Biochemist: The target is an archaeal PPC domain-containing protein, with this sequence: MSTNYTVILDDNEDIFSALETFAKENEITYGMIISAKGAIKHFDIISHGQRGTVEKINYKREFEVNALSGKIDVKDGGIRIKMNALVSSSGFTPITGELLNGKVAGSLQIVIRKVDMKKMIEA

The starting minibinder is: SRIAEIEARILQLAIFLDFLQDMLNDRPDEFTDDEKEKIREQIQDTRRALRELREELEEEERRQ

Structure prediction before any mutation:
């Protein structure tokens, strides 16, 4: 028996807004973003440079999502989503960092695990 | 590639570590003292795993 959800997002959907809506509809109070397959565009990503400097970079073109990991948590009636991504595109060195926003390019399939903290701690 | 696999695992564990820390920092009243102790153990285990993966990444980058 699986507690995983598969979310399929269509072209031009706002990734964070769609995930927020999905989490509300499915009553996900604690969630982990396990993986994704597809592409994104029009996104901001943060990477940490040497000595802890923060670089925010905007990309308008399409990048393939090679890995997506994140958390979903409900606090004070609001949903918090944080995602780290590994993305690539032809002619670019792969990029890793915290994804701040972005839109789906073509399609994006995201696997989310609803977390039961009591069960996770027992394991 | 091997580097990409290690990077993906690091991303996953880093988020998991953040998640565990949030439970202790933001929601301590949801857990018993025994449960908090188990969370702290998982935090230390995850930190160790991250350290090992980061070392493996550095070694793999030297080979590339």
């Amino acid at each position: 028996m699986s507690t995983n959800y598969t979310v399929i997002l269509d072209d031009n959907e706002d990734i964070f807004s769609a995930l927020e809506t999905f989490a509300k509809e499915n009553e996900i109070t604690y969630g982990m973003i396990i993986s994704a397959k597809g592409a994104i565009k029009h996104f901001d990503i943060i990477s940490h440079g040497q000595r802890g400097t923060v670089e925010k970079i905007n990309y308008k073109r399409e990048f393939e999502v090679n890995a997506l990991s994140g958390k979903i948590d409900v606090k004070d009636g609001g949903i918090r989503i944080k995602m780290n991504a590994l993305v690539s595109s032809s002619g670019f060195t792969p990029i890793t960092g915290e994804l701040l926003n972005g839109k789906v390019a073509g399609s994006l399939q995201i696997v989310i695990r609803k977390v039961d903290m009591k069960k996770m701690i027992e394991a | 590639s091997r580097i990409a696999e290690i990077e993906a695992r690091i991303l996953q564990l880093a988020i998991f570590l953040d998640f565990l820390q949030d439970m202790l920092n933001d929601r301590p009243d949801e857990f018993t003292d025994d449960e908090k102790e188990k969370i702290r153990e998982q935090i230390q285990d995850t930190r160790r795993a991250l350290r090992e993966l980061r070392e493996e990444l550095e070694e793999e980058e030297r080979r590339q």

Structural biologist: Every structure and every effect on binding discussed here comes from computation, not experiment.

Biochemist: With the starting design as the reference, what does Phe19→Gln do to the binder?

Structural biologist: It is predicted to diminish binding sharply. Phe19, on the first helix, lies against the target's Tyr30, Met32, Lys71, Val115, Met117 and Met120. The glutamine mutant cannot be placed reliably, perhaps because a polar amide suits this largely greasy patch poorly.

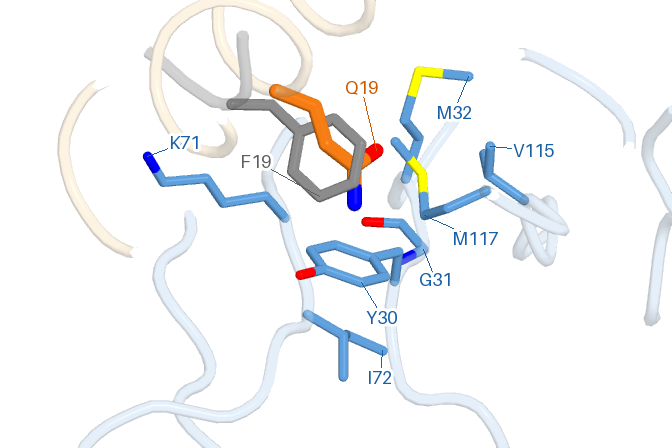
Phe19→Gln, with the old side chain gray, the new one orange and target residues, including Tyr30, Met32 and Met117, blue. Only one of the repeated predictions is pictured each time, with dashes for its possible hydrogen bonds; the text counts only contacts that most of the models share.

Biochemist: And Glu35→Gln, on the second helix?

Structural biologist: Predicted binding diminishes. Glu35 forms a salt bridge with the target's Lys118, which neutral glutamine only grazes, so the charge probably matters. The binder's Gln42 also loses its hydrogen bond to the backbone of target Met120.

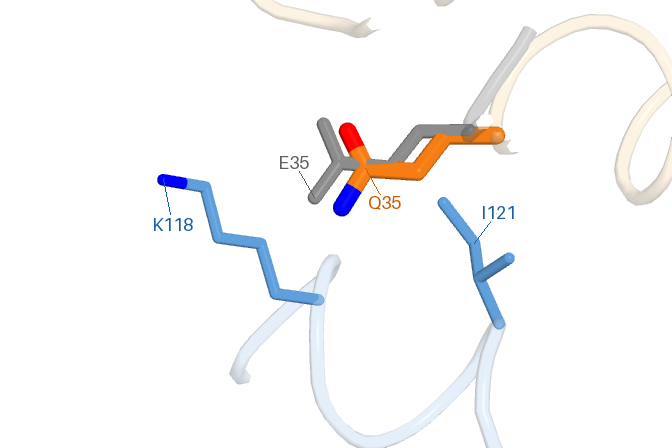
Glu35→Gln beside the target's Lys118 and Ile121.

Biochemist: What about Ile15→Val?

Structural biologist: That is expected to diminish binding. Ile15 reaches from the first helix to the target's strands at Ser69, Gly70, Lys71, Lys82 and Asn84. Valine, one carbon smaller, may fill that space less well, though its placement is too uncertain to tell.

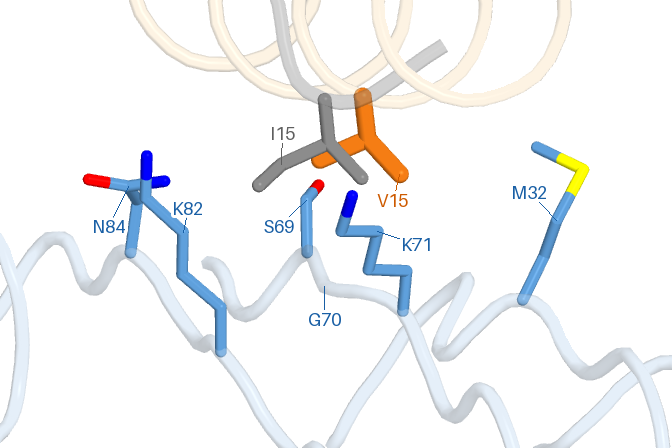
Ile15→Val near target residues Ser69, Gly70, Lys71 and Asn84.

Biochemist: How does Lys38→Leu fare?

Structural biologist: Modelled binding diminishes steeply. Lys38, on the second helix, rests against the target's Ile121. Leucine might seem a natural partner for isoleucine, yet no dependable complex emerges, and that contact alone doesn't explain why.

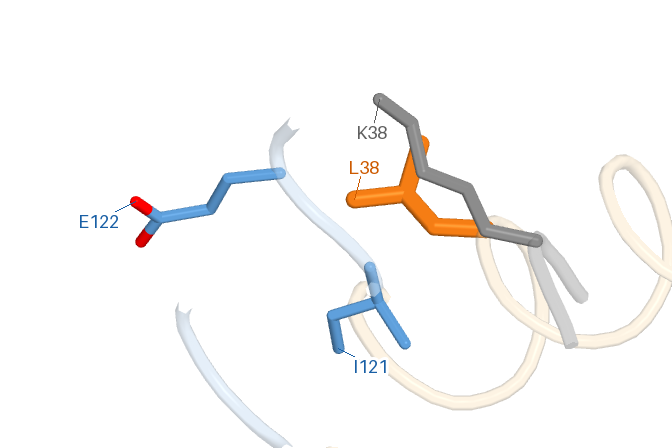
Lys38→Leu with the target's Ile121 and Glu122.

Biochemist: Suppose the first helix gains a hydroxyl, through Phe16→Tyr?

Structural biologist: Predicted binding is essentially unchanged. Phe16 touches the target's Met32 and Met120. Tyrosine keeps only Met120, which the binder's Met23 now also reaches, so the loss and gain may cancel. The reference keeps phenylalanine.

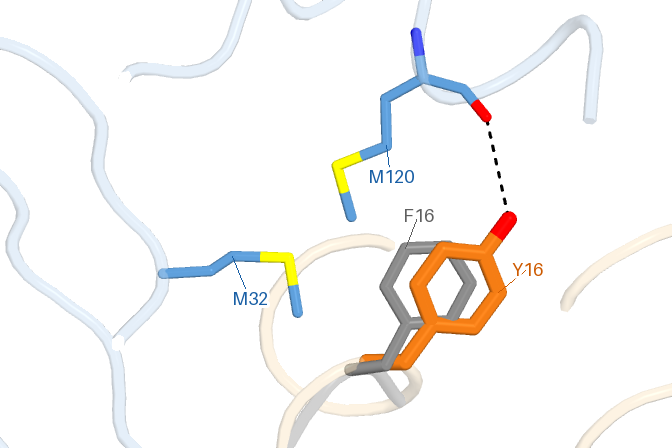
Phe16→Tyr next to target Met32 and Met120.

Biochemist: And Ala8→Ser, earlier in that helix?

Structural biologist: The prediction is diminished binding. Both side chains merely brush the target's Ala67 and Ser69, so the contacts offer no explanation. Serine's lower helix propensity could contribute.

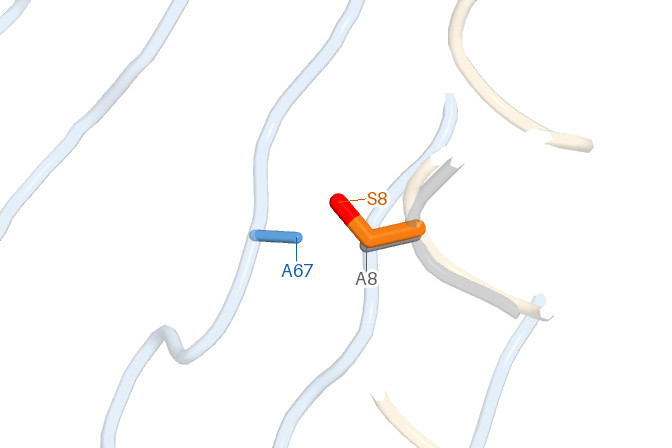
Ala8→Ser opposite the target's Ala67.

Biochemist: What happens with Leu11→Tyr/Phe16→Gln/Arg27→Lys/Glu30→Asp?

Structural biologist: Together they are predicted to diminish binding greatly, leaving no trustworthy arrangement. In the reference, Leu11 covers the target's Asn84, Ala85 and Leu86, and Phe16 meets two methionines. In the binder's loop, Arg27 and Glu30 both hydrogen-bond to target Tyr30, and Arg27 pairs with target Asp73. Shorter loop side chains might not reach, but no single mutation can be blamed.

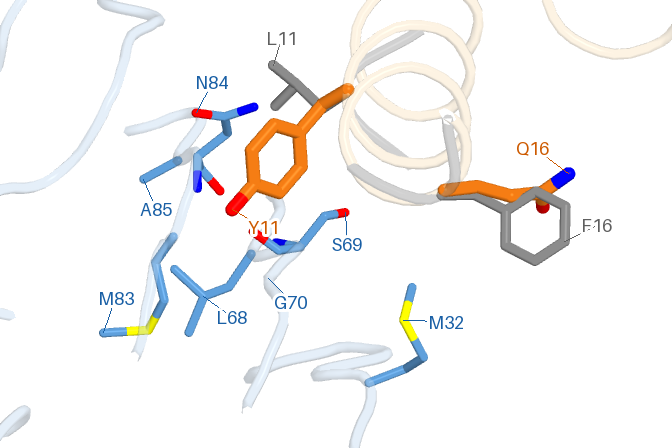
Leu11→Tyr/Phe16→Gln, overlaid on the reference's pose, near target Met32, Asn84 and Ala85.

Biochemist: What about Leu11→Asn alone?

Structural biologist: It is predicted to boost binding and becomes the reference. Asparagine gives up leucine's packing and only skims target Ser69, but the binder shifts. Its Gln12 now meets the target's Met32 and hydrogen-bonds to Arg113, while its Ile15 trades target Ser69, Lys82 and Asn84 for Met32. The benefit seems to come from this repositioning.

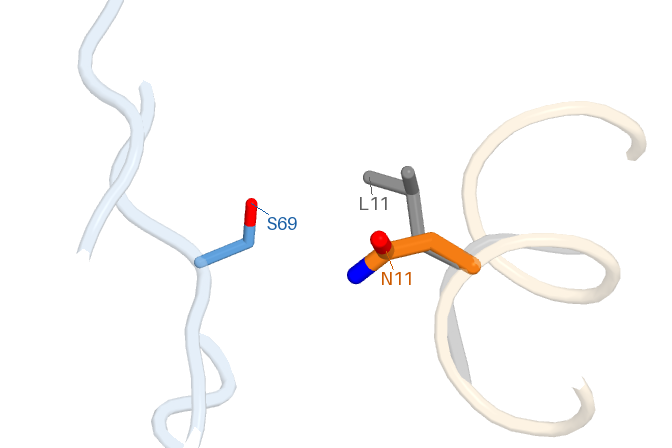
Leu11→Asn by target Ser69, with the old binder superimposed on the new pose.

Biochemist: On that background, Ile15→Glu/Met23→Ile/Asp26→Glu/Glu35→Asp?

Structural biologist: Computed binding is greatly diminished, and the binder moves again. Glu15 loses isoleucine's packing on the target's Met32, Gly70 and Lys71. Ile23 keeps target Tyr30 and Met117 but drops Ile121, which the binder's Asp35 now touches. Glu26 swaps a salt bridge with target Lys75 for bridges with Lys71 and Arg80, and Gln12 loses its hydrogen bond. Lost nonpolar packing may outweigh the new charge pairs, though the mutations cannot be separated.

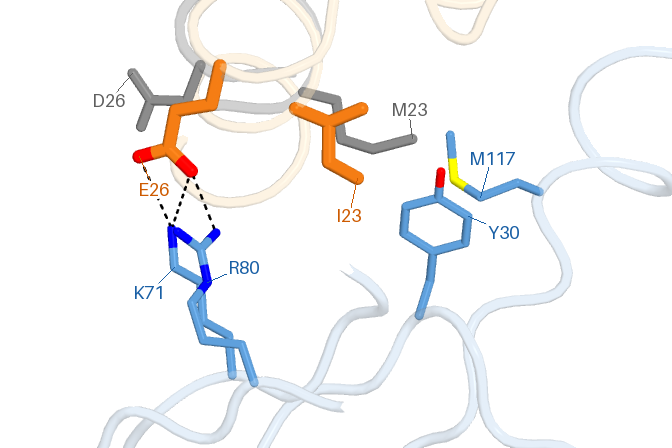
Met23→Ile/Asp26→Glu with target Tyr30, Lys71, Arg80 and Met117, the old binder superimposed on the new pose.

Biochemist: And Ile15→Leu/Phe19→Ser/Arg27→Gln/Ile39→Tyr?

Structural biologist: This mutant is expected to diminish binding severely, and its position is unresolved. In the reference, Ile15 and Phe19 share the target's Met32 and Lys71, Arg27 hydrogen-bonds to target Tyr30 and the Val74 backbone, and Ile39 sits on target Ile121. A polar residue at 19 recalls the earlier glutamine, but any of the four could contribute.

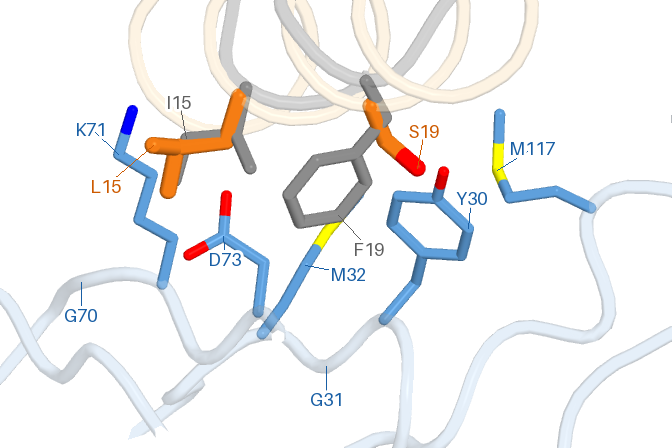
Phe19→Ser/Ile15→Leu, overlaid on the reference's pose, among target Tyr30, Met32, Lys71 and Met117.

Biochemist: What does Ile39→Val do on the second helix?

Structural biologist: It diminishes predicted binding. Valine still touches the target's Ile121, but the binder's Gln12 and Asp22 lose their links to target Arg113 and Arg80, respectively. The smaller side chain may subtly alter how the binder sits.

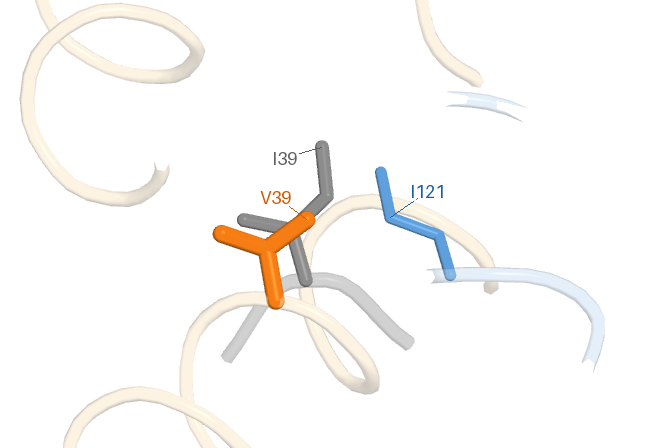
Ile39→Val against target Ile121.

Biochemist: How does Phe19→Gln behave with Asn11 present?

Structural biologist: Again, modelled binding diminishes sharply, with no reliable placement. Here Phe19 spans the target's Tyr30, Gly31, Met32, Lys71, Asp73 and Met117. The same result on two backgrounds suggests this site wants a nonpolar occupant.

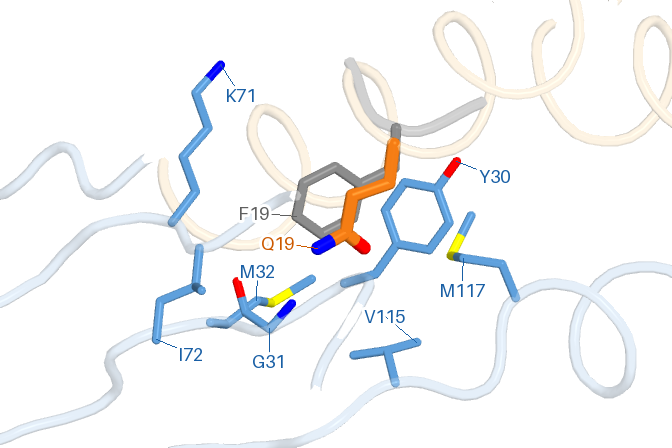
Phe19→Gln, overlaid on the reference's pose, facing target Tyr30, Met32 and Met117.

Biochemist: What of Met23→Lys/Arg27→Asp/Phe31→Met/Ile39→Glu?

Structural biologist: The set is predicted to diminish binding heavily, and no clear complex forms. Met23 and Ile39 both lean on the target's Ile121, Phe31 on its Lys118 and Arg27 on its Tyr30. Putting charges against nonpolar surface is plausibly costly, as is an acid near target Asp73, but their shares are unknown.

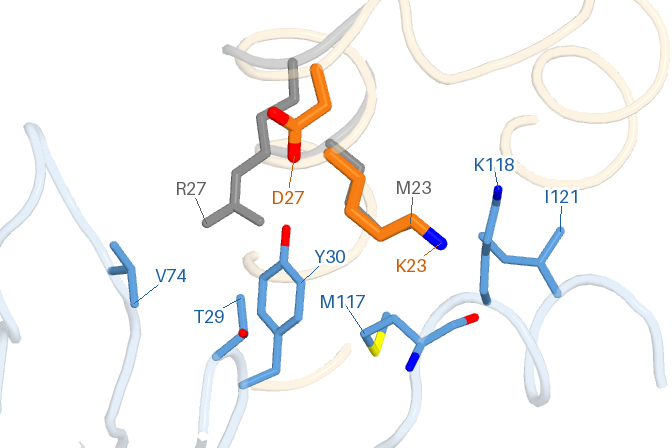
Met23→Lys/Arg27→Asp, overlaid on the reference's pose, near target Tyr30, Met117 and Ile121.

Biochemist: And Ala4→Met/Asp18→Glu/Phe19→Val/Lys38→Arg?

Structural biologist: This combination is predicted to boost binding and becomes the reference. Ala4 had no steady partner, whereas Met4 reaches the target's Asn66, Leu86 and Pro94. The longer Glu18 keeps aspartate's salt bridge to target Lys71 and adds Lys82. Val19, smaller but still nonpolar, meets target Tyr30, Met32 and Met120, and Arg38 settles onto target Ile121, which lysine had only grazed in the previous reference.

The binder also shifts: Gln12 loses its contacts, Ile15 returns to target Ser69, and Asn11 touches target Asn84 and hydrogen-bonds to Thr96. No one mutation can take the credit.

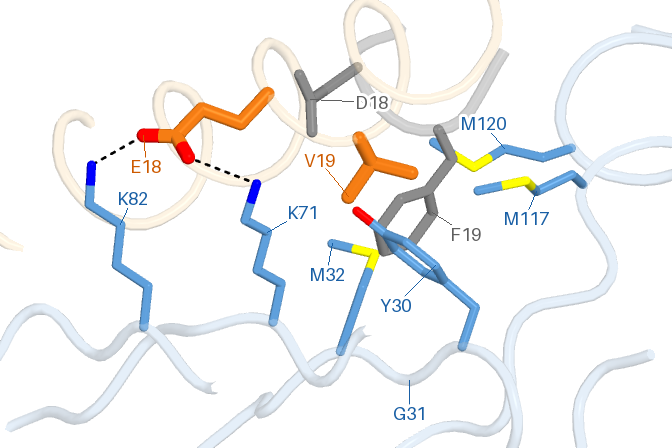
Phe19→Val/Asp18→Glu with target Tyr30, Met32, Lys71, Lys82 and Met120.

Biochemist: From there, Asn11→Asp/Val19→Met/Asp26→Ser/Glu30→Ser?

Structural biologist: Expected binding diminishes drastically, and the placement becomes uncertain. Asp11 adds charge where asparagine bonded to target Thr96, Met19 needs more room than valine, and Ser26 cannot form aspartate's salt bridges to target Lys75 and Arg80. Ser30 replaces a residue whose backbone bonded to target Lys118. Which matters most is unclear.

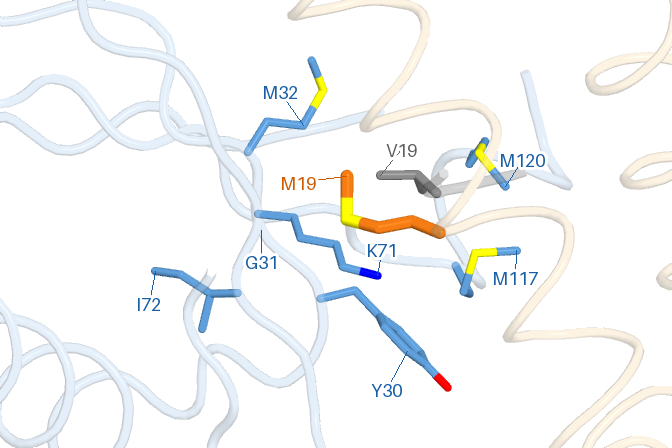
Val19→Met amid target Tyr30, Met32, Met117 and Met120.

Biochemist: What about Glu30→Leu by itself?

Structural biologist: A large loss of binding is predicted, with no credible pose. Glu30's hydrogen bond to target Lys118 uses backbone, which leucine also has, so the contact doesn't explain this. The binder's loop may need a polar residue to hold its shape.

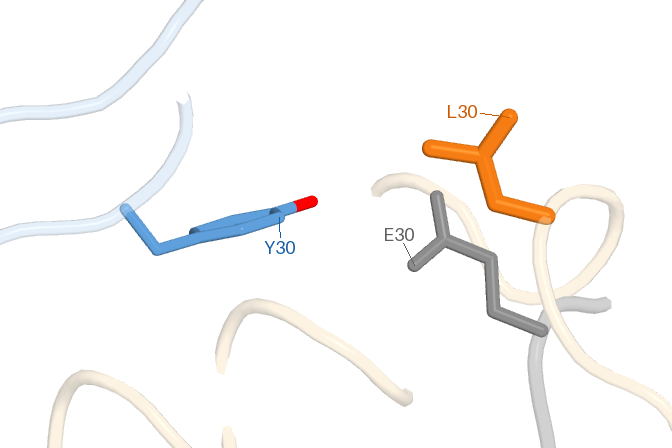
Glu30→Leu near the target's Tyr30.

Biochemist: And Leu20→Tyr, on the first helix?

Structural biologist: It is predicted to boost binding and is carried forward. Both residues lie against the target's Met120, and an aromatic ring may suit methionine's sulfur better. Elsewhere, the binder's Asn11 gains a backbone hydrogen bond with target Asn84, while its Gln42 leaves target Ile121.

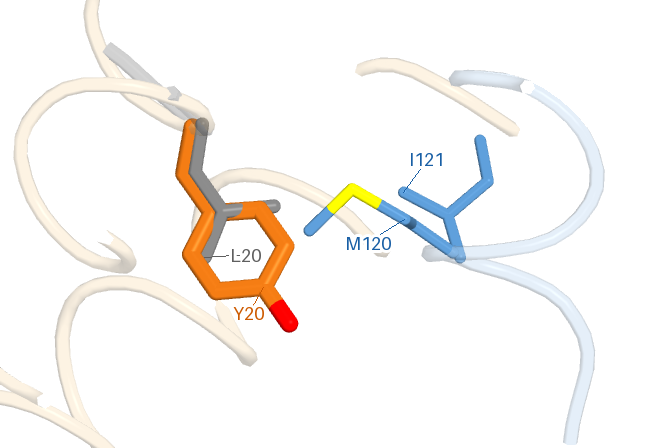
Leu20→Tyr alongside target Met120 and Ile121.

Biochemist: Which design is best overall?

Structural biologist: That mutant, carrying Ala4→Met/Leu11→Asn/Asp18→Glu/Phe19→Val/Leu20→Tyr/Lys38→Arg. Its interface is modelled with confidence, and its predicted binding far exceeds the starting design's.

Its sequence is: SRIMEIEARINQLAIFLEVYQDMLNDRPDEFTDDEKERIREQIQDTRRALRELREELEEEERRQ

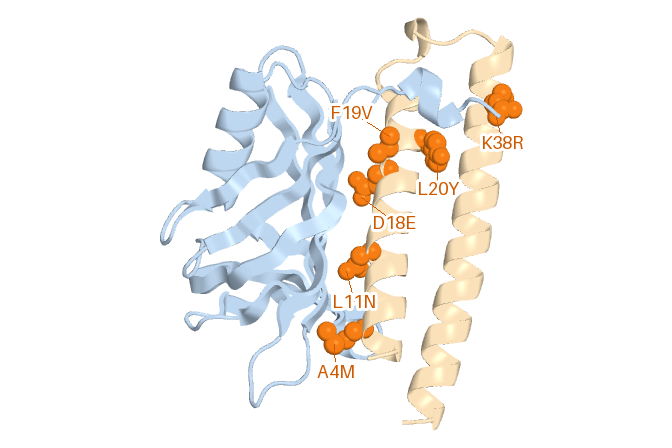
The whole final complex, with the target pale blue, the binder pale orange and side chains that differ from the start as orange spheres.

Biochemist: So what does this target want from a binder?

Structural biologist: The predictions favor nonpolar cover for the target's Tyr30, Met32, Met117, Met120 and Ile121. The binder supplies it through aromatic rings at 16, 20 and 31, valine at 19, methionine at 23 and isoleucine at 39. Along the target's strands, the favored design places Met4 on Leu86 and Pro94, Ile15 on Ser69 and Gly70, and the polar Asn11 by Asn84 and Thr96.

Complementary charges surround this. Binder acids at 18, 22 and 26 meet the target's Lys71, Lys75, Arg80 and Lys82, Glu35 pairs with target Lys118, and Arg27 with target Asp73. Support for Met4, Glu18, Val19 and Arg38 comes only as a group.

The predictions argue against a polar residue at 19, trimming Ile15 or Ile39 to valine, neutralizing Glu35, serine at 8, and leucine at 30 or 38.